# Substitutions in a minibinder against a bacterial histidine kinase

The target was a bacterial histidine kinase, possibly a single domain of it.

Target sequence: MKMSKAAKFDEFLSSNNINCFSKEEIDNEMHSIVYRAHMEVSSQNLPTMIVLDDSIYTMIQVRVAAGVVNAGNREGVLMHINELNKKYKVFKYYEGDNGDICLDSCITTTDEGFEAPVIHTVIDVILKHLVEEYPVLMRKVWGN

Starting binder sequence: MTLEDALAKLEELGKEGASLSKAKSFAWYYLEENKVSSAAMERIMAVGLRYFGQAMLDWLREDDRRFRQ

The predicted pose of the binder on its target:
């Protein structure tokens, strides 16, 4: 029997004794399953989400800072995250609908090609990046 | 940014109804950019408690870098 991405990810979490995710099944056409946790960066617990569905896409989403972008800092923040998007291959930054600074990573595989350890590796890459970058982002947000 | 500016900003955020998360990001920024005295930290904690409650105070105590040397 072919294992789904979610079944593979559940097995990975169980076999590695990872219990920090809450799981929610979404009643939609793609049968999305959302795994929610937090990423600890600079004393902040950043909401982190992994979305698995019937598509070839696996999404990792991090809310880096909530509601911090405003008219006074938007130009500087957007210019800076544009430079980050040019520099890094595995993720992209953007401003969310409510002034959030968001970071997404999309991993493209078939169900057969899905490897749960790759998700963990990408999360580690994001964590290491944010440890270095969060101070810089906050200077753009709060330092004028 | 002076301590007085930072305290005023925390108060402004509180009066605007900013989330705890937003307030923590500002406080983290100020504390990362500045070495604050014990007296300054007590003032930051007082404003944080007043406008954001016990959760903010608890967080500020855990983030108090003077004790994490």
């Amino acid at each position: 029997m072919k294992m789904s991405k979610a079944a593979k990810f559940d097995e990975f979490l169980s076999s590695n004794n990872i219990n920090c995710f809450s799981k929610e099944e979404i009643d939609n056409e793609m049968h999305s399953i959302v795994y929610r946790a937090h990423m600890e960066v600079s004393s902040q617990n950043l909401p982190t989400m992994i979305v698995l569905d019937d598509s070839i896409y696996t999404m990792i989403q991090v809310r880096v800072a909530a509601g911090v972008v405003n008219a006074g800092n938007r130009e500087g923040v957007l210019m800076h995250i544009n430079e980050l998007n040019k520099k890094y291959k595995v993720f992209k930054y953007y401003e969310g609908d409510n002034g959030d600074i968001c970071l997404d990573s999309c991993i493209t595989t078939t169900d057969e090609g899905f490897e749960a350890p790759v998700i963990h590796t990408v999360i580690d890459v994001i964590l290491k990046h944010l440890v270095e970058e969060y101070p810089v982002l906050m200077r753009k947000v709060w330092g004028n | 940014m002076t301590l007085e500016d930072a305290l005023a900003k925390l108060e402004e955020l509180g009066k605007e109804g900013a989330s705890l998360s937003k307030a923590k990001s500002f406080a983290w920024y100020y504390l990362e950019e500045n070495k604050v005295s014990s007296a300054a930290m007590e003032r930051i904690m007082a404003v944080g408690l007043r406008y954001f409650g016990q959760a903010m105070l608890d967080w500020l105590r855990e983030d108090d870098r003077r004790f994490r040397q």

Nothing was measured at the bench; the structures and the effects on binding were all computed.

1. F26G+W28Y made predicted binding far weaker than that of the starting design, which remained the incumbent. Both positions lay on the binder's second helix. F26 had rested against target W142, while W28 had touched target S42, Y134, P135 and M138 and hydrogen-bonded to the S42 backbone. The variant could not be placed reliably on the target. Glycine removes a ring and tends to loosen a helix, and tyrosine cannot reproduce the shape of an indole, so either substitution could have been responsible.

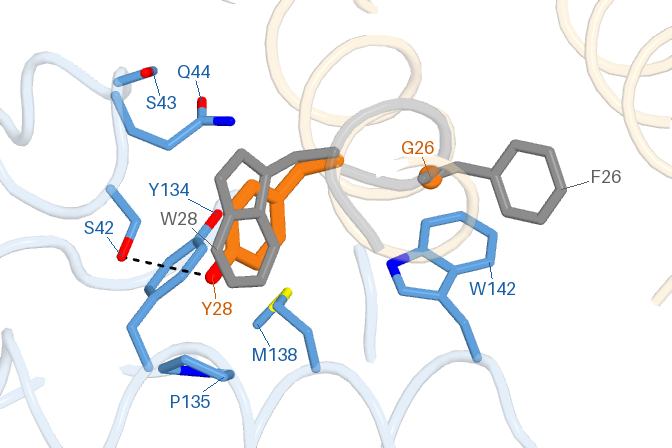
Binder F26G+W28Y near target S42, Y134, M138 and W142, with old side chains in gray, new ones in orange and target residues in blue. In every panel, a dashed line is a polar contact in that particular model; some don't hold up in repeat predictions, and the text doesn't count them.

2. K9L+Y29M came out far behind the incumbent in the prediction. Binder K9, on the first helix, had leaned on target W142, and binder Y29, on the second, had covered target M138, R139, W142 and G143. No trustworthy arrangement of the complex emerged. A flexible methionine may be a poor replacement for a broad ring on that surface, although its effect could not be separated from the loss of the lysine.

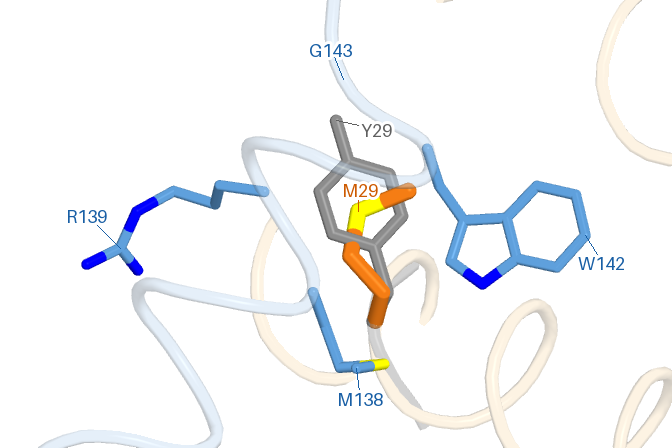
Binder Y29M with target M138, R139, W142 and G143.

3. With Y29R+D63T, the binder was much less likely to bind, by the model. The substitutions removed the same tyrosine together with a fourth-helix aspartate that had hydrogen-bonded to target S43. The variant's position was too uncertain for new contacts to be read. An arginine at 29 would bring positive charge close to target R139, a plausible penalty, but the threonine may also have contributed.

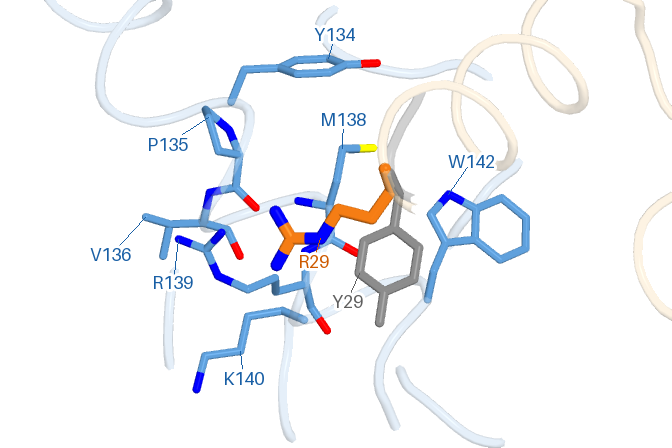
Binder Y29R, laid onto the earlier design's pose, with target residues including M138, R139, K140 and W142.

4. S25Q+W28R was predicted to impair binding. On the binder's second helix, S25 had hydrogen-bonded to target W142. The longer glutamine reached elsewhere, touching target Q44 and A65 and hydrogen-bonding to Y134 and the V64 backbone. Binder R28 kept only a contact with target S42, giving up the tryptophan's hydrogen bond and its packing against Y134, P135 and M138. The new polar contacts probably could not repay the loss of that largely nonpolar surface.

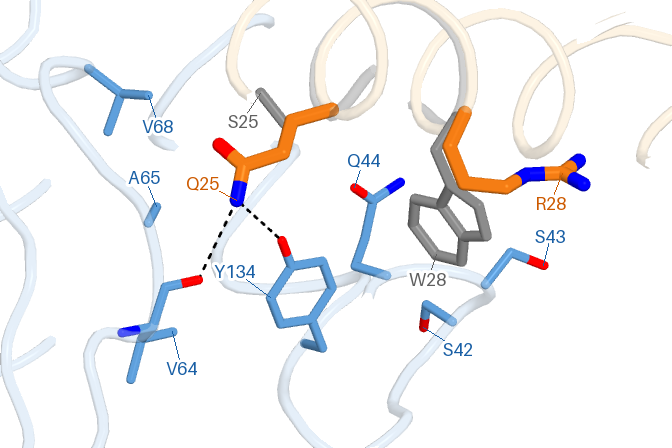
Binder S25Q+W28R with target S42, Q44, V64, A65 and Y134.

5. S25Y+W28R was far inferior by the score, and the starting design stayed in place. The serine that had bonded to target W142 and the tryptophan that had bridged target S42 and M138 were both gone, and the model found no convincing way to seat the binder. Since variant 4 also carried W28R, the steeper fall pointed to the tyrosine, whose rigid ring may not have fitted where a glutamine could bend away.

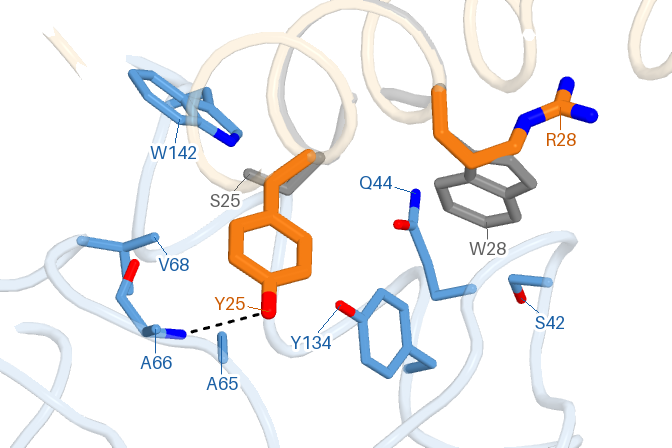
Binder S25Y+W28R with target S42, Q44, V68, Y134 and W142.

6. S25T was predicted to improve binding, and this variant became the incumbent. The threonine preserved the hydrogen bond to target W142 and added packing against target M138. Elsewhere, a backbone hydrogen bond appeared between binder K24 and target Q44, and binder R66 hydrogen-bonded to target S43. Threonine keeps the serine hydroxyl and adds just a methyl group, so it probably filled a small space beside the methionine while holding a bond that the longer glutamine had abandoned.

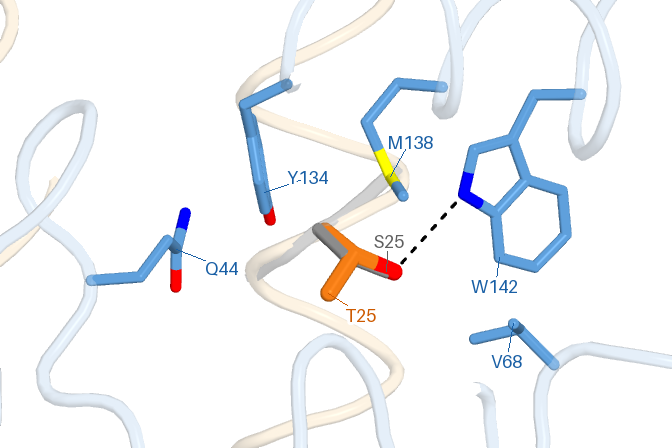
Binder S25T with target Q44, V68, Y134, M138 and W142.

7. Y30F+D63E came out ahead of the S25T incumbent in the prediction, and both substitutions were carried forward. Binder position 30, on the second helix, had no persistent contact with the target as either tyrosine or phenylalanine. Binder E63 hydrogen-bonded to target S43 just as the aspartate had. The contacts therefore did not explain the gain. A longer carboxylate might have reached the serine more comfortably, or phenylalanine might have suited the binder's own fold, but neither was tested alone.

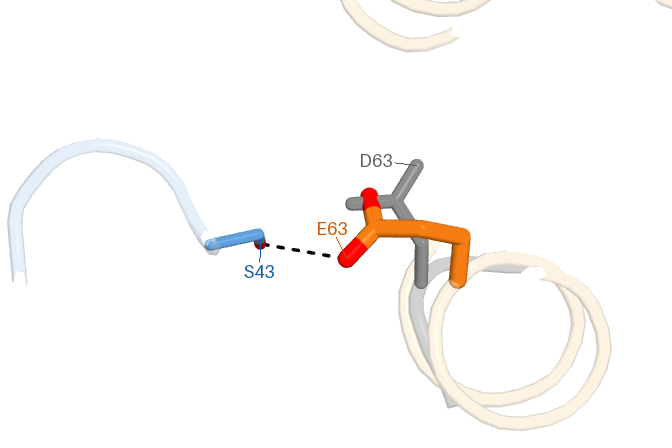
Binder D63E with target S43.

8. K35P+L49K left predicted binding about where it was, and the incumbent was retained. Binder position 35 lay in a loop and position 49 on the third helix, and neither engaged the target steadily before or after. Stiffening a loop and exchanging a hydrophobic side chain for a charged one are substantial chemical changes, presumably tolerated here because they fell outside the interface.

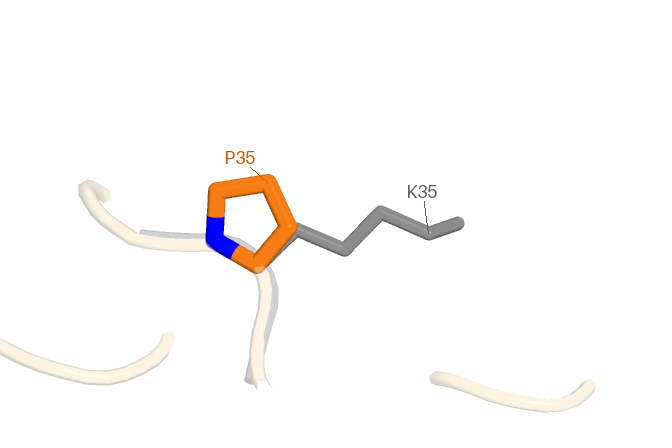
Binder K35P, with no target residue near enough to be drawn.

9. For K24H+W59L, predicted binding was far weaker. On the binder's second helix, H24 hydrogen-bonded to target Q44 and lay against it, where the lysine had been linked through a backbone hydrogen bond. On the fourth helix, W59 had pressed against target S43 and bonded to its backbone, whereas L59 made no lasting contact. Leucine has neither the reach of tryptophan nor its ring NH, which made W59L the likelier cause, though the pairing left that unproven.

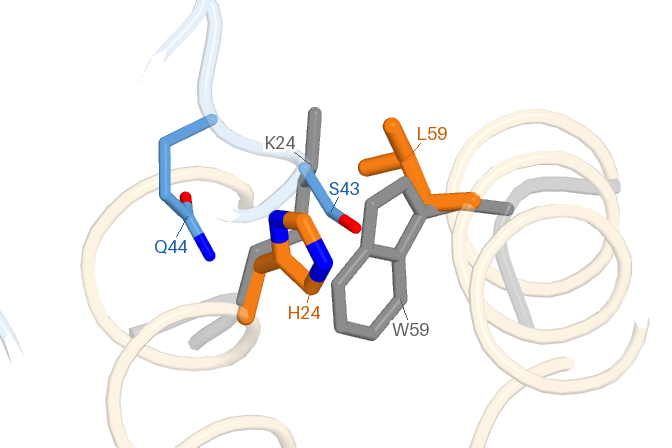
Binder K24H+W59L with target S43 and Q44.

10. D5E was roughly level with the incumbent by the score and was not kept. This residue on the binder's first helix had no stable contact with the target in either form. The substitution preserved the negative charge and added only a methylene, so there was little reason to expect a change at the interface.

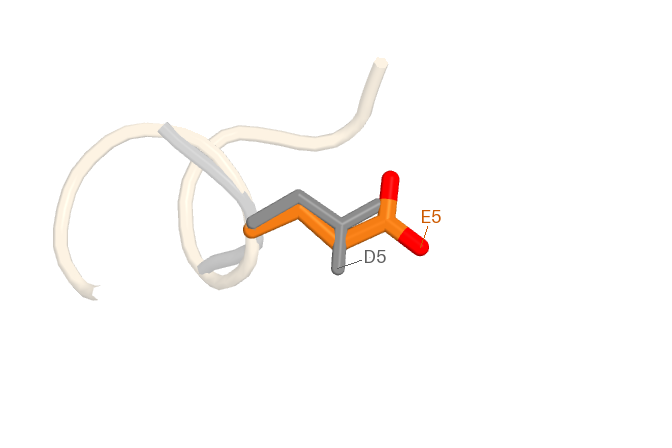
Binder D5E, with no target residue within drawing distance.

11. K35P on its own made no appreciable difference to predicted binding, so the lysine stayed. As in variant 8, neither residue at this binder loop position held on to the target. Taken together, the two variants suggested that K35P and L49K were each close to neutral, with no sign that a benefit from one had masked harm from the other.

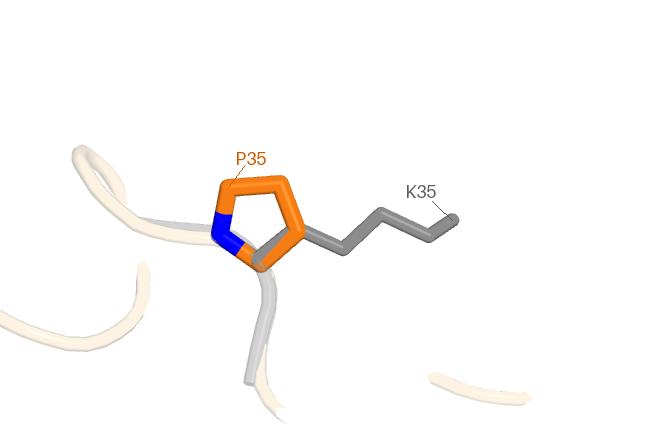
Binder K35P, with no target residue close enough to appear.

12. W28L+Y29V fell far behind the incumbent in the prediction. These neighboring binder rings had together covered the target from Y134 and P135 across M138 to R139, W142 and G143, with W28 also bonded to the backbone of target S42. Without them the model could not settle on a bound position. Leucine and valine are both hydrophobic, so greasiness alone was apparently insufficient, and the size and flatness of at least one ring probably mattered.

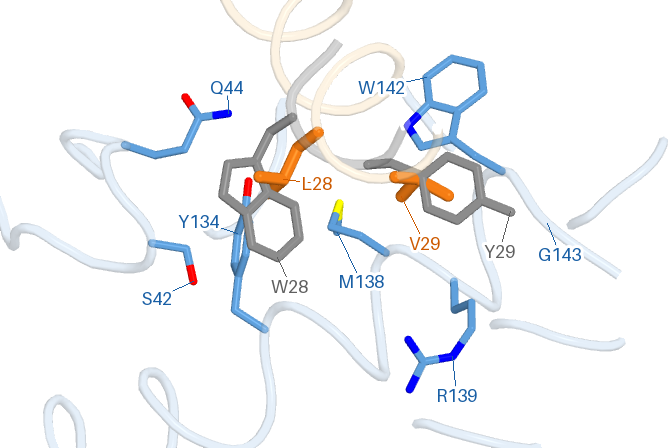
Binder W28L+Y29V with target S42, Y134, M138, R139 and W142.

13. W28M+E63L made the design less likely to bind, by the model. Binder M28 touched target S42 and S43 but lost the backbone hydrogen bond and the contacts with Y134, P135 and M138. Binder L63 only grazed target S43, to which the glutamate had hydrogen-bonded, and the bond between binder K24 and target Q44 also disappeared. Neither new side chain could replace its predecessor's hydrogen bond, so both may have added to the decline.

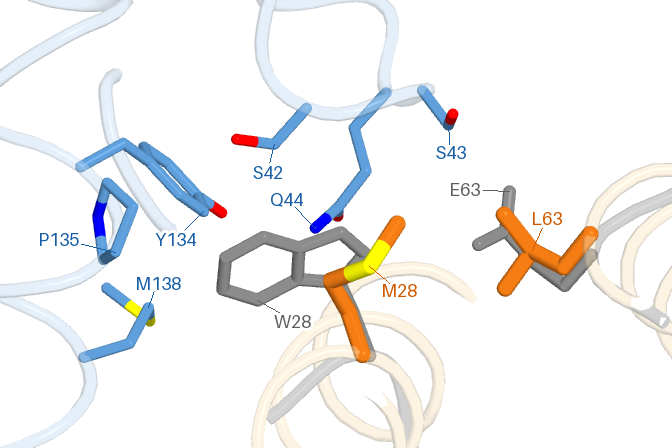
Binder W28M+E63L with target S42, S43, Y134, P135 and M138.

14. K9F+L13F gave weaker predicted binding than the incumbent. Both original residues on the binder's first helix had lain against target W142; F13 still did, but F9 no longer held any contact. Binder K22 also lost its contact with target V68, and binder T25 its hydrogen bond to W142. Adding aromatic rings around a tryptophan can look attractive, but here the extra bulk may have shifted the neighboring second helix out of its fit.

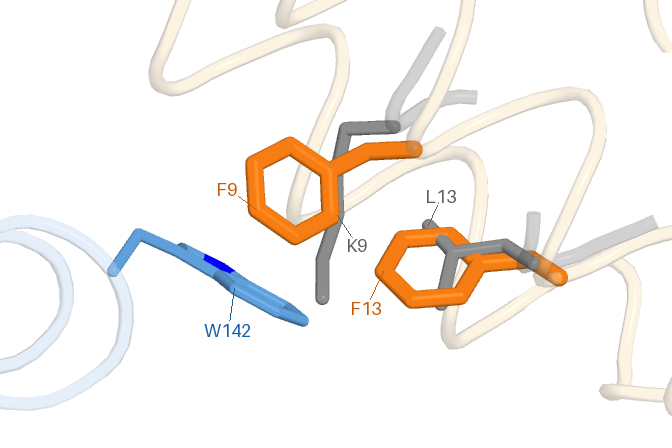
Binder K9F+L13F with target W142.

15. K22Q+Y29W was inferior by the score. On the binder's second helix, Q22 still touched target G67 and bonded to its backbone, but lacked the lysine's contacts with target V68 and W142. Binder W29 met the same target residues as the tyrosine had. Binder K9 lost contact with W142, and the bond from binder K24 to target Q44 went too. The lysine's long aliphatic stem may have been useful packing material, or the larger ring may have nudged the binder aside.

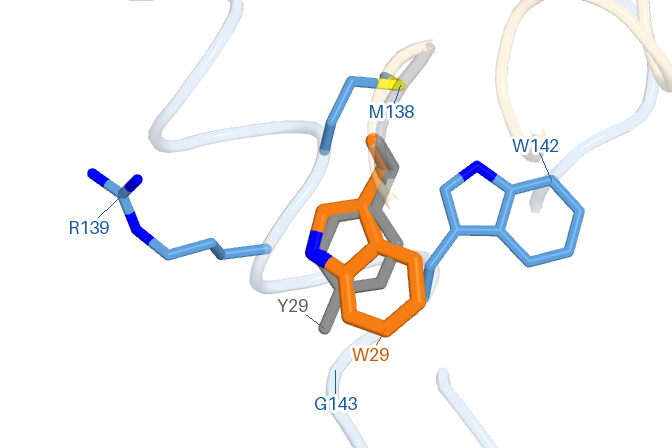
Binder Y29W with target M138, R139, W142 and G143.

16. With V47I+F67R, predicted binding was stronger, and the variant replaced the incumbent. Neither binder position 47, on the third helix, nor binder position 67, on the fourth, made a sustained contact with the target before or after, so the contacts offered no explanation. Isoleucine might have filled out the binder's core, and arginine might have suited a helix end better than phenylalanine, but both ideas were conjecture and the credit could not be divided.

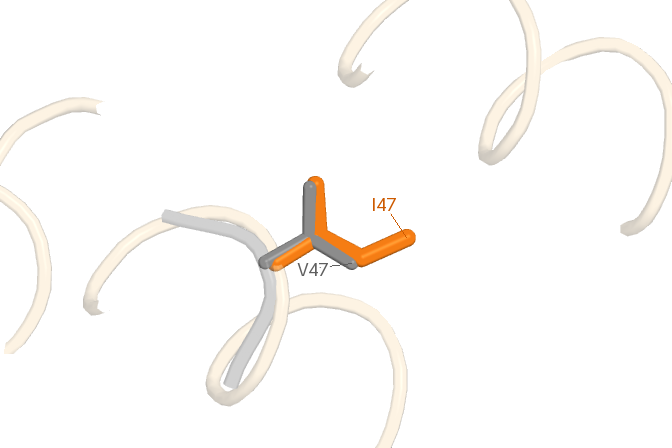
Binder V47I, with no target residue near enough to be shown.

The best design overall was variant 16, which carried S25T+Y30F+V47I+D63E+F67R. It came out far ahead of the starting design in the prediction, and its interface was modelled with confidence.

Final binder sequence: MTLEDALAKLEELGKEGASLSKAKTFAWYFLEENKVSSAAMERIMAIGLRYFGQAMLDWLREEDRRRRQ

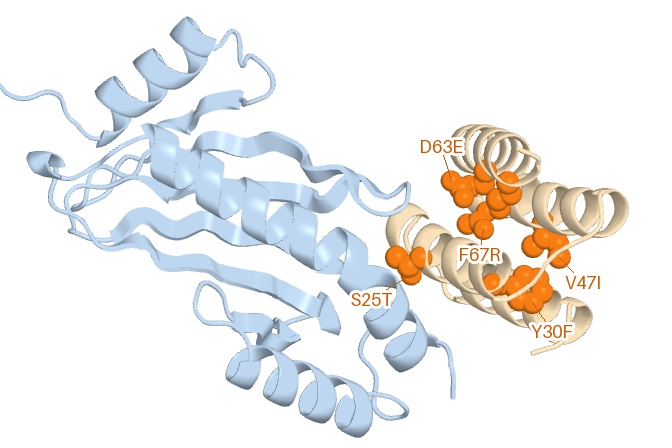
The whole final complex, with the target in pale blue, the binder in pale orange and the side chains that differ from the start as orange spheres.

The predictions favored a binder whose second helix laid aromatic side chains across the target helix bearing Y134, P135, M138, R139 and W142. That meant tryptophan at binder position 28, offering both a broad face and a hydrogen bond to the target S42 backbone, and tyrosine at 29. Target W142 was surrounded by binder K9, L13, K22, T25, F26 and Y29, with K22 also bonding to the target G67 backbone, while binder E33 formed a salt bridge with target R139. The clearest preference was for threonine at 25, a small hydroxyl-bearing residue with a little nonpolar bulk, and the only gain traced to a single substitution. On the binder's fourth helix, the favored designs held target S43 with W59 and a carboxylate at 63.

The predictions disfavored variants that replaced the rings at binder positions 26, 28, 29 or 59, put a large side chain at 25, shortened K22, or crowded positions 9 and 13 with phenylalanines. All of those warnings came from paired substitutions, so they were firmer for the pairs than for any one residue. Predicted binding improved when the aromatic framework was left intact and the substitutions were either conservative within the interface or located outside it.